Biochemist: Our target is an HPt domain-containing protein from Sunxiuqinia, and the sequence may be just one domain of it. HPt domains typically relay phosphate groups in bacterial signalling. The binder is a nanobody, numbered straight along its chain.
Target sequence: MNTKKLTNLRYLEKATGGEVEIMKEFIEMYFEQIPDFRQKLRTYLENKQWRELGNIARMAKSSVLTFGMFNLSKNLSTLHFKTYKECGYDSYVKYVEEFETVTYAADLELKEALHKLSNTHIHLQSK
Starting nanobody: EVQLVESGGGLVQAGGSLRLSCAASGFTLGILFMYWYRQAPGKEREWVAAIAIDGDTTYADSVKGRFTISRDNSKNTVYLQMNSLKPEDTAVYYCNVEALRRGGFATEYWGQGTQVTVSS

The predicted pose of the binder on its target:
């Protein structure tokens, strides 16, 4: 498996002052929302519902930006802009596929992070 | 509550300098990204520069080498040092931030804008 990091939790850590419970809240919210974004992006793309596609892209941008996925966030902004300008339709599938591919891989990174922050860990720490 | 207040705009001759400031208030969590955008009359708003909470910076090609973005996290303030100004830089300059709030993902906030006019 390629171990290159897709997420950067440093931004979330700095923004939250390192508060574990607040960091966990954001990660849990990501897992609550991302499957819905994937489903809606794919559905609106397939149904050629361009306005709705653009609106989801704008919302999805915010979620991935929170976890430092700047390039994906920028590409989602570009998709939103293209739907607003009603241009570049042939490129839309590439943006949706990128979102799916990157967020499935990022899910693994964030699951590991949530596990490390979780209150349910078995106590194996010093003291 | 949430407030972004730009300052430092004005009239300047070509080749001159200006320093813009934007003070952000009303945030309880850190601001992930701070940006400058600009909009000339009759044109679309365009991105100018960005700075992340960790200090990493990026610039639009049209301003590289002339403009410098910086931030002071203790004051939640972003700056734009604009050197070697050209008439083409004439625009309303907008402060924009991406910030966290409990119960939501990163959210955009915009300032009111400050006018920069560069005369030849």
């Amino acid at each position: 498996m390629n171990t290159k990091k897709l997420t950067n939790l440093r931004y979330l850590e700095k923004a939250t002052g390192g508060e574990v419970e607040i960091m966990k809240e954001f990660i849990e919210m990501y897992f609550e929302q991302i499957p819905d974004f994937r489903q809606k992006l794919r559905t609106y793309l397939e149904n050629k519902q361009w306005r709705e596609l653009g609106n989801i892209a704008r919302m999805a941008k915010s979620s991935v930006l929170t976890f430092g996925m700047f390039n994906l966030s920028k590409n989602l902004s570009t998709l939103h802009f293209k739907t607003y300008k009603e241009c570049g339709y042939d490129s839309y599938v590439k943006y949706v596929e990128e979102f799916e591919t990157v967020t499935y891989a990022a899910d693994l990174e964030l699951k590991e992070a949530l596990h490390k922050l979780s209150n349910t860990h078995i106590h194996l720490q010093s003291k | 509550e949430v407030q972004l207040v730009e300052s430092g705009g004005g009239l300047v001759q070509a080749g001159g300098s200006l320093r813009l400031s934007c003070a952000a208030s009303g945030f309880t969590l850190g601001i992930l990204f701070m940006y400058w955008y600009r909009q000339a009359p009759g044109k679309e708003r365009e991105w100018v520069a960005a700075i992340a909470i960790d200090g990493d910076t990026t610039y639009a090609d049209s301003v590289k080498g002339r403009f410098t973005i910086s931030r002071d996290n203790s004051k939640n303030t972003v700056y734009l040092q604009m050197n070697s100004l050209k008439p083409e830089d004439t625009a309303v300059y907008y402060c924009n931030v991406e910030a966290l709030r409990r119960g939501g993902f990163a959210t955009e906030y915009w300032g009111q804008g400050t006018q920069v006019t560069v005369s030849s």
Where does the nanobody sit, and how far can we trust the picture?

Structural biologist: It sits on a helical surface of the target. Tyr11, Phe26, Met29, Leu65, Phe67 and Phe70 give that surface its greasy character, while Lys14, Lys61 and Lys85 add positive charge. Everything here is computed: a model predicts the structures and also supplies the verdicts, and no assay has tested either.

Biochemist: The starting nanobody is our first template. Gly30 is in CDR1, and its backbone hydrogen-bonds to the backbone of the target's Ala15. Up, down, or flat: binding after glycine 30 to tyrosine?

Structural biologist: Down, by prediction, so the template stays. Tyr30 packs against Ala15, but the backbone hydrogen bond is gone. Contacts elsewhere thin out too: Asp54 loses Lys14, Leu100 loses Thr66 and Phe105 loses Ser62. The bulky ring probably disturbs a close fit.

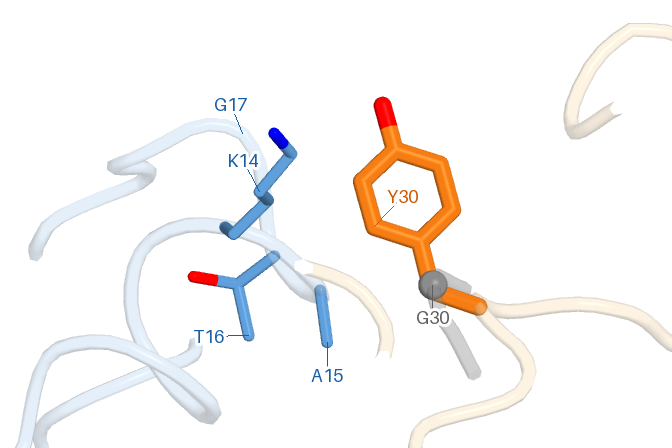
Glycine 30 to tyrosine, with the old side chain gray, the new one orange, and target residues Lys14, Ala15 and Thr16 among those in blue. These views use one predicted model apiece and draw its polar contacts as dashes; the description keeps to bonds found in a majority of the models.

Biochemist: A smaller, polar side chain at the same place, then. How is the thermodynamic favourability of binding affected by glycine 30 to asparagine?

Structural biologist: It is predicted to go down, and the template is kept. Asn30 retains the backbone bond to Ala15, packs on that residue, and adds a side-chain hydrogen bond to the backbone of Lys14. The contacts look richer, so they don't explain the loss.

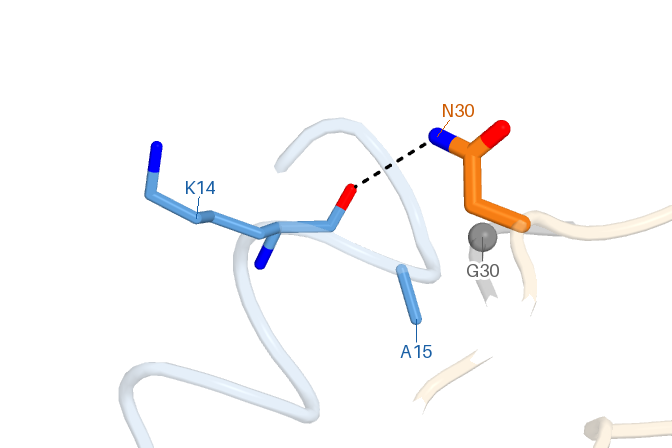
Glycine 30 to asparagine beside the target's Lys14 and Ala15.

Biochemist: The next round has three mutations: glycine 30 to serine, phenylalanine 33 to methionine in CDR1, and arginine 102 to isoleucine in CDR3. Phe33 packs on the target's Tyr11, Leu65 and Phe70; Arg102 packs on Ile22 and forms a salt bridge with Glu25. I hope you don't mind my asking, but does this trio reduce how well the binder holds onto the target?

Structural biologist: Yes, the predicted hold is greatly reduced, and the template is unchanged. Ser30 packs on Ala15 without the backbone bond, Met33 loses Tyr11, and Ile102 has no steady contact. Ile102 cannot replace Arg102's charge pairing, which may contribute, but the three effects can't be separated.

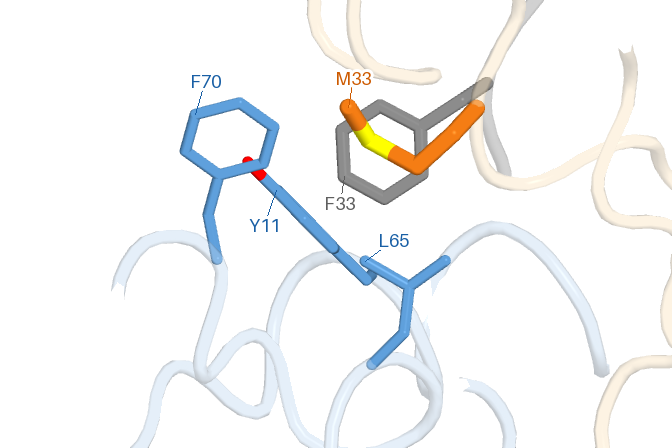
Phenylalanine 33 to methionine, with the target's Tyr11, Leu65 and Phe70.

Biochemist: Now three in CDR3: glutamate 98 to leucine, leucine 100 to tryptophan and arginine 102 to lysine. Glu98 pairs with the target's Lys61 and packs on Leu65, while Leu100 packs on Phe26 and Thr66. I was wondering whether you might tell me if this combined change makes the binder a weaker binder of the target.

Structural biologist: Yes, a much weaker binder, according to the prediction, so we keep the template. The model doesn't settle on a reliable arrangement, so there are no new contacts to interpret. Leu98 does give up the negative charge that faced Lys61, a plausible part of the cost.

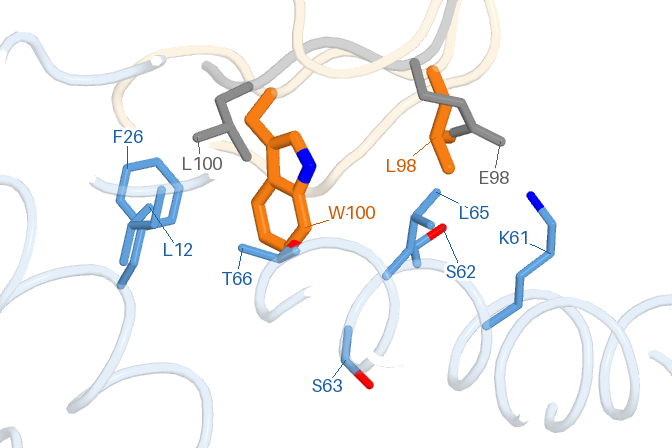
Leucine 100 to tryptophan and glutamate 98 to leucine, laid onto the earlier design's pose near the target's Phe26, Lys61, Leu65 and Thr66.

Biochemist: Phe105, also in CDR3, reaches Met29, Tyr30, Gln33, Ser62, Ser63, Thr66 and Phe67 of the target. Tell me whether the variant with phenylalanine 105 to leucine, arginine 102 to valine and glycine 103 to arginine gains or loses affinity for the target.

Structural biologist: It loses affinity in the prediction, and the template stands. Leu105 keeps only Gln33 and Ser63, Val102 has no steady contact, and Arg103 touches Met29 as lightly as glycine did. Ala106 also loses its backbone hydrogen bond to Thr66. Leucine's smaller side chain may account for some of the lost packing.

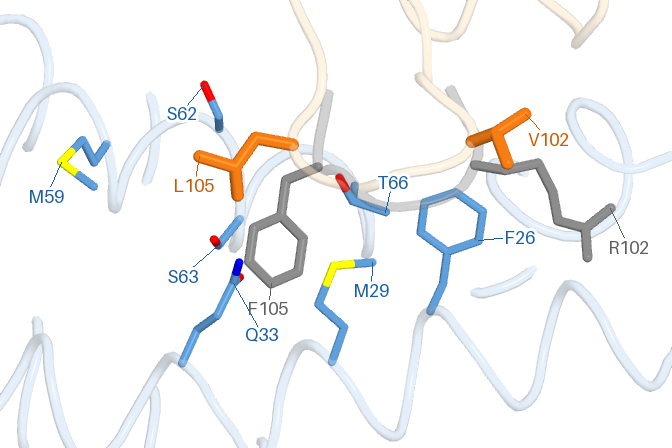
Phenylalanine 105 to leucine and arginine 102 to valine, with target residues including Phe26, Met29, Gln33 and Ser63.

Biochemist: Does combining glutamate 98 to aspartate, arginine 101 to leucine and phenylalanine 105 to arginine weaken the interaction between the binder and the target?

Structural biologist: Yes, the model expects it to weaken the interaction, and the template remains. Asp98 still packs on Leu65 but loses the Lys61 salt bridge. Residue 101 grazes Phe26 before and after. Arg105 touches Met59, Ser62 and Ser63, missing most of phenylalanine's partners; a charged side chain probably suits that greasy patch poorly.

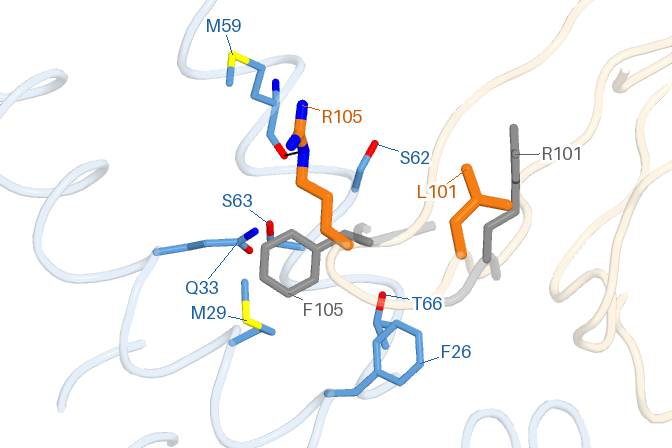
Phenylalanine 105 to arginine and arginine 101 to leucine, with target residues including Phe26, Met29, Met59 and Ser62.

Biochemist: Over to CDR2, where Ile53 packs on the target's Tyr11, Lys14 and Ala15. Up, down, or flat: binding after isoleucine 53 to valine?

Structural biologist: Flat, by prediction, so the template isn't replaced. Val53 keeps Tyr11 and Lys14 but drops Ala15, which the binder's Leu32 now touches. Valine is slightly smaller but just as greasy, which fits the small effect.

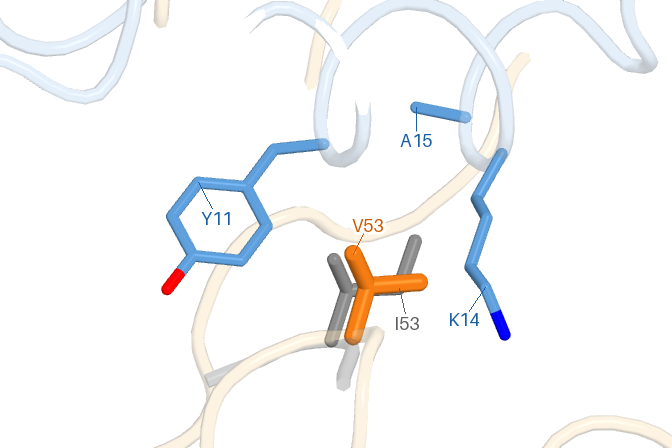
Isoleucine 53 to valine beside the target's Tyr11, Lys14 and Ala15.

Biochemist: Back to CDR1, where Leu32 packs on the target's Tyr11. How is the thermodynamic favourability of binding affected by leucine 32 to phenylalanine, phenylalanine 33 to isoleucine and arginine 102 to isoleucine together?

Structural biologist: It goes down sharply in the prediction, and the template holds. No trustworthy arrangement emerges, so the contacts can't tell us why. The round does remove the aromatic ring at 33 and the charge at 102, but it can't say which mutation matters most.

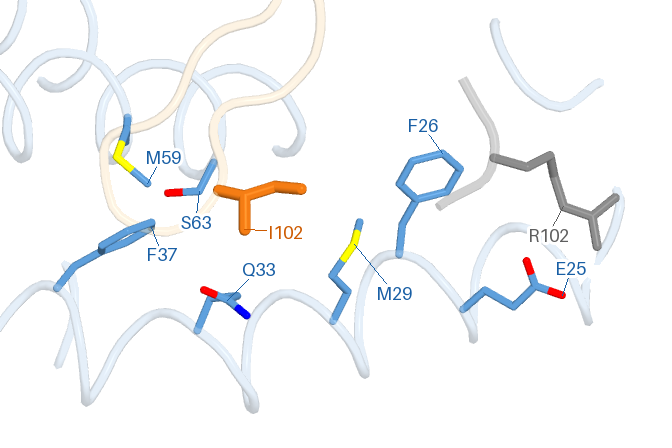
Arginine 102 to isoleucine, laid onto the earlier design's pose near the target's Glu25, Phe26 and Met29.

Biochemist: Gly104, in CDR3, only grazes the target's Phe26 and Met29. I hope you don't mind my asking, but does glycine 104 to valine reduce how well the binder holds onto the target?

Structural biologist: No, the hold is predicted to become firmer, and this variant becomes the new template. Val104 makes the same light contacts as glycine, so they don't account for the gain. Valine may simply stiffen the loop, since glycine is the more flexible residue.

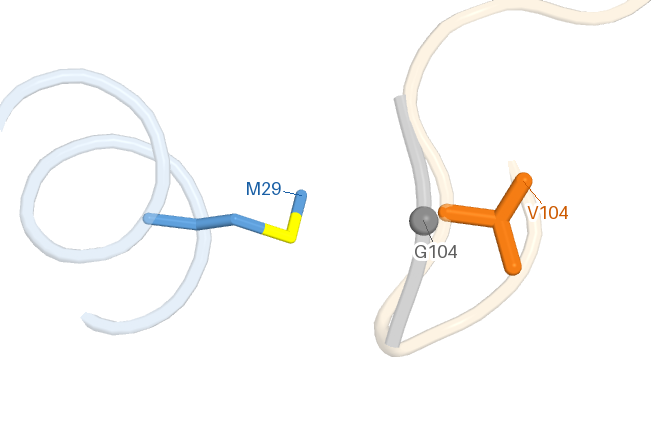
Glycine 104 to valine beside the target's Met29.

Biochemist: With Val104 carried forward, consider Asp54 in CDR2, which packs on the target's Tyr11 and Lys14. I was wondering whether you might tell me if the aspartate 54 to lysine change makes this binder a weaker binder of the target.

Structural biologist: Not weaker, just about equivalent in the prediction, so the Val104 template stays. Lys54 keeps Tyr11 and trades Lys14 for Arg10, while the binder's Asp56 gains a hydrogen bond to Tyr11. That new bond may offset the cost of placing lysine beside arginine.

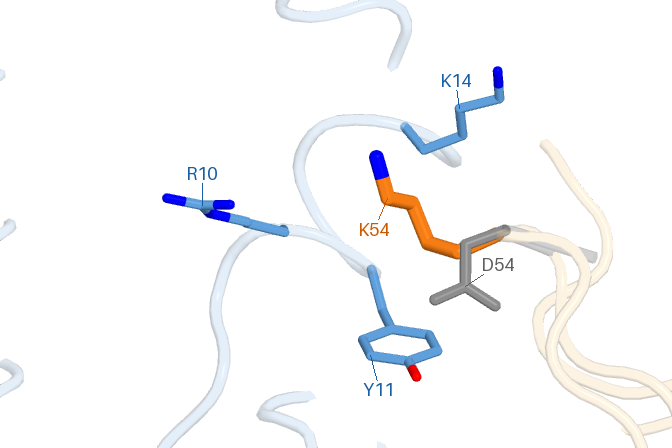
Aspartate 54 to lysine near the target's Arg10, Tyr11 and Lys14.

Biochemist: Ala106 packs on the target's Leu65, and its backbone hydrogen-bonds to Ser62 and Thr66. Tell me whether the variant with arginine 102 to phenylalanine, valine 104 to aspartate and alanine 106 to glutamate gains or loses affinity for the target.

Structural biologist: It loses a great deal of predicted affinity, and the template is retained. Phe102 packs on Ile22, Glu25 and Phe26, and Glu106 gains a salt bridge with Arg58. Against that, Asp104 has no steady contact, Ala106's earlier contacts disappear, and Phe105 loses Tyr30 and Thr66. An acidic residue at 104, close to greasy Phe26 and Met29, may be part of the problem.

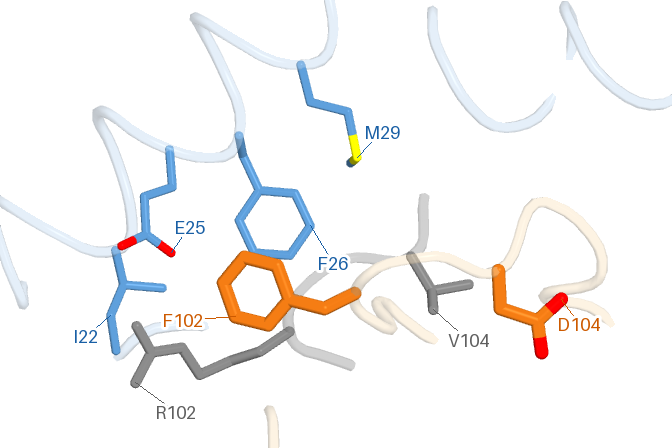
Arginine 102 to phenylalanine and valine 104 to aspartate, with the target's Ile22, Glu25, Phe26 and Met29.

Biochemist: Does combining glutamate 98 to aspartate, valine 104 to glycine and glutamate 108 to aspartate weaken the interaction between the binder and the target?

Structural biologist: Yes, the prediction has it weakening, so the template keeps Val104. Asp98 holds Leu65 but loses the Lys61 salt bridge, perhaps because its side chain is shorter. Gly104 grazes the same residues as valine, and residue 108 has no steady contact in either version. Undoing the valine may also matter, but the round doesn't isolate it.

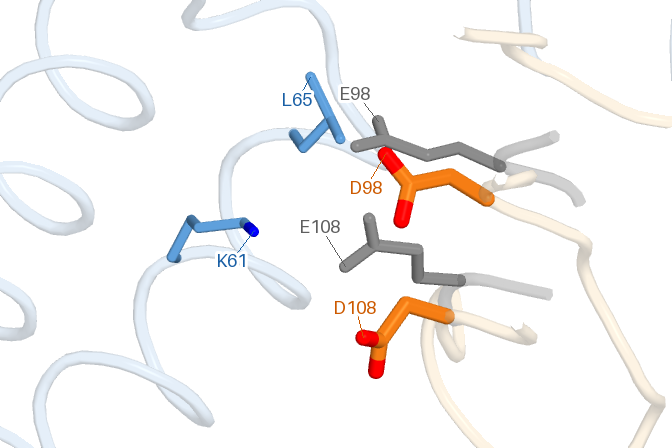
Glutamate 98 to aspartate and glutamate 108 to aspartate, with the target's Lys61 and Leu65.

Biochemist: Gly103, next door in CDR3, grazes the target's Phe26 and Met29. Up, down, or flat: binding after glycine 103 to methionine?

Structural biologist: Flat in the prediction, and the template carries on. Met103 packs on Glu25 instead. A greasy side chain against a charged one probably offers little, in keeping with the result.

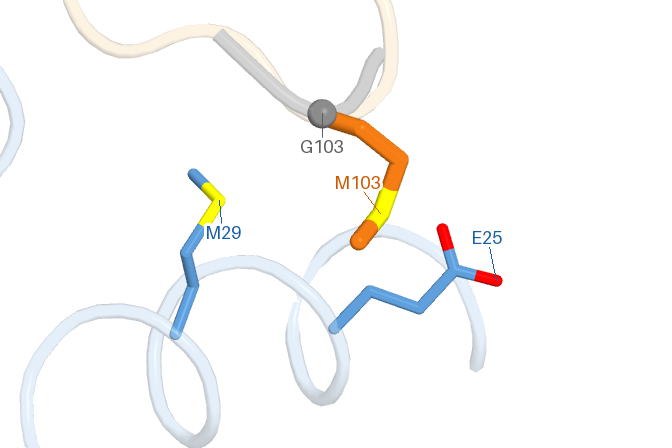
Glycine 103 to methionine near the target's Glu25 and Met29.

Biochemist: How is the thermodynamic favourability of binding affected by glycine 30 to arginine, leucine 100 to tryptophan and alanine 106 to aspartate in one variant?

Structural biologist: It is predicted to go down, and by a lot; the template survives. Again the model offers no dependable arrangement, so the lost contacts can't be assigned to any one mutation. All three side chains are larger than those they replace, and crowding is a reasonable suspicion.

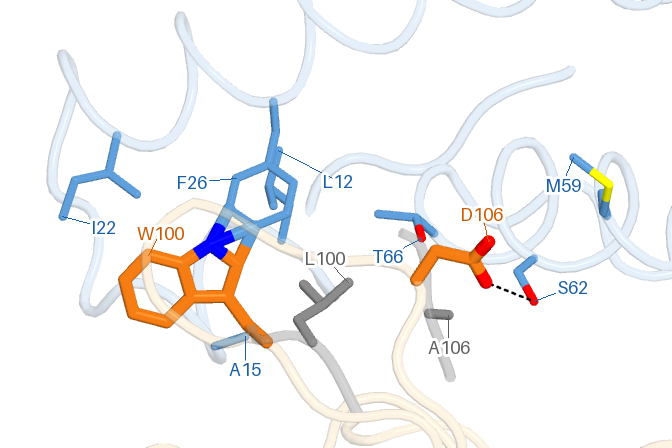
Leucine 100 to tryptophan and alanine 106 to aspartate, with target residues including Ala15, Phe26, Ser62 and Thr66.

Biochemist: I hope you don't mind my asking, but does joining phenylalanine 33 to leucine, glutamate 98 to aspartate and phenylalanine 105 to valine reduce how well the binder holds onto the target?

Structural biologist: Yes, the predicted hold is much reduced, and the template stays put. Leu33 loses Tyr11, and Val105 is left with Ser62 alone. Asp98 keeps both Lys61 and Leu65 this time, so a broken salt bridge isn't the explanation. Losing bulk at 33 and 105 together is the likelier one.

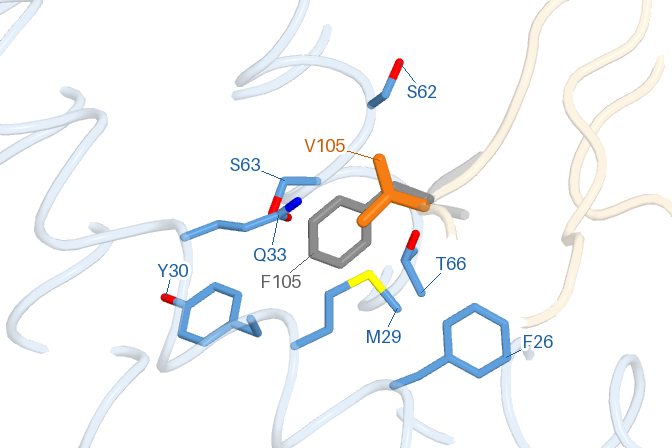
Phenylalanine 105 to valine, with target residues including Met29, Tyr30, Gln33 and Thr66.

Biochemist: Leu29, in CDR1, packs on the target's Phe26. I was wondering whether you might tell me if leucine 29 to isoleucine, arginine 102 to lysine and phenylalanine 105 to leucine, made together, make this binder a weaker binder of the target.

Structural biologist: Not weaker; stronger, in fact, by prediction, and this variant becomes the template. Ile29 adds Thr16 to Phe26. Leu105 loses Tyr30 and Ser62 but keeps Met29, Gln33, Ser63, Thr66 and Phe67. Lys102 has no steady contact, so the Glu25 salt bridge is gone, as is Gly30's bond to Ala15. In return, Glu98 gains a hydrogen bond to Ser62, and Glu44 pairs with Lys85. Those polar gains may outweigh the losses, though no single mutation can claim the credit.

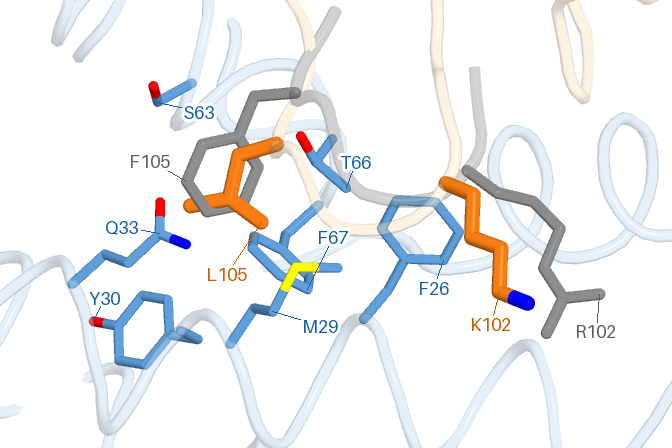
Phenylalanine 105 to leucine and arginine 102 to lysine, with target residues including Phe26, Met29, Gln33 and Thr66.

Biochemist: So which design comes out best overall?

Structural biologist: That one, carrying Ile29, Lys102, Val104 and Leu105. It is predicted to be far better than the starting nanobody, though whether it really binds is unknown.
Best design: EVQLVESGGGLVQAGGSLRLSCAASGFTIGILFMYWYRQAPGKEREWVAAIAIDGDTTYADSVKGRFTISRDNSKNTVYLQMNSLKPEDTAVYYCNVEALRKGVLATEYWGQGTQVTVSS

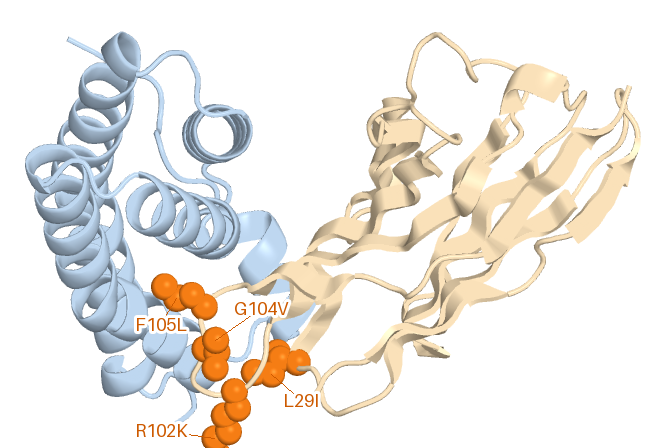
The whole complex, with the target pale blue, the binder pale orange, and the side chains that differ from the start shown as orange spheres.

Biochemist: What does this target want from a binder?

Structural biologist: The predictions favor a greasy core with charges at its edge. In CDR1, Phe33 covers Tyr11, Leu65 and Phe70; methionine, isoleucine and leucine there all appear in much weaker variants, though never alone. Gly30 is best left bare: tyrosine and asparagine each cost binding by themselves. In CDR2, position 53 needs a modest greasy side chain, isoleucine or valine, while 54 accepts either charge.

In CDR3, valine at 104 is the clearest gain, because it was tested alone. Position 105 wants a greasy side chain that fills the space around Met29, Thr66 and Phe67. Leucine can do that, but its result depends on its companions; valine and arginine appear only in losing combinations. Glu98 is worth keeping for Lys61, and Leu100 for Phe26 and Thr66, although their replacements were never tested singly. The salt bridge from 102 to Glu25 looks dispensable, since the best design lacks it. What to avoid, more tentatively, is acid at 104 or 106, or tryptophan at 100: each appears only in combinations predicted to be far weaker.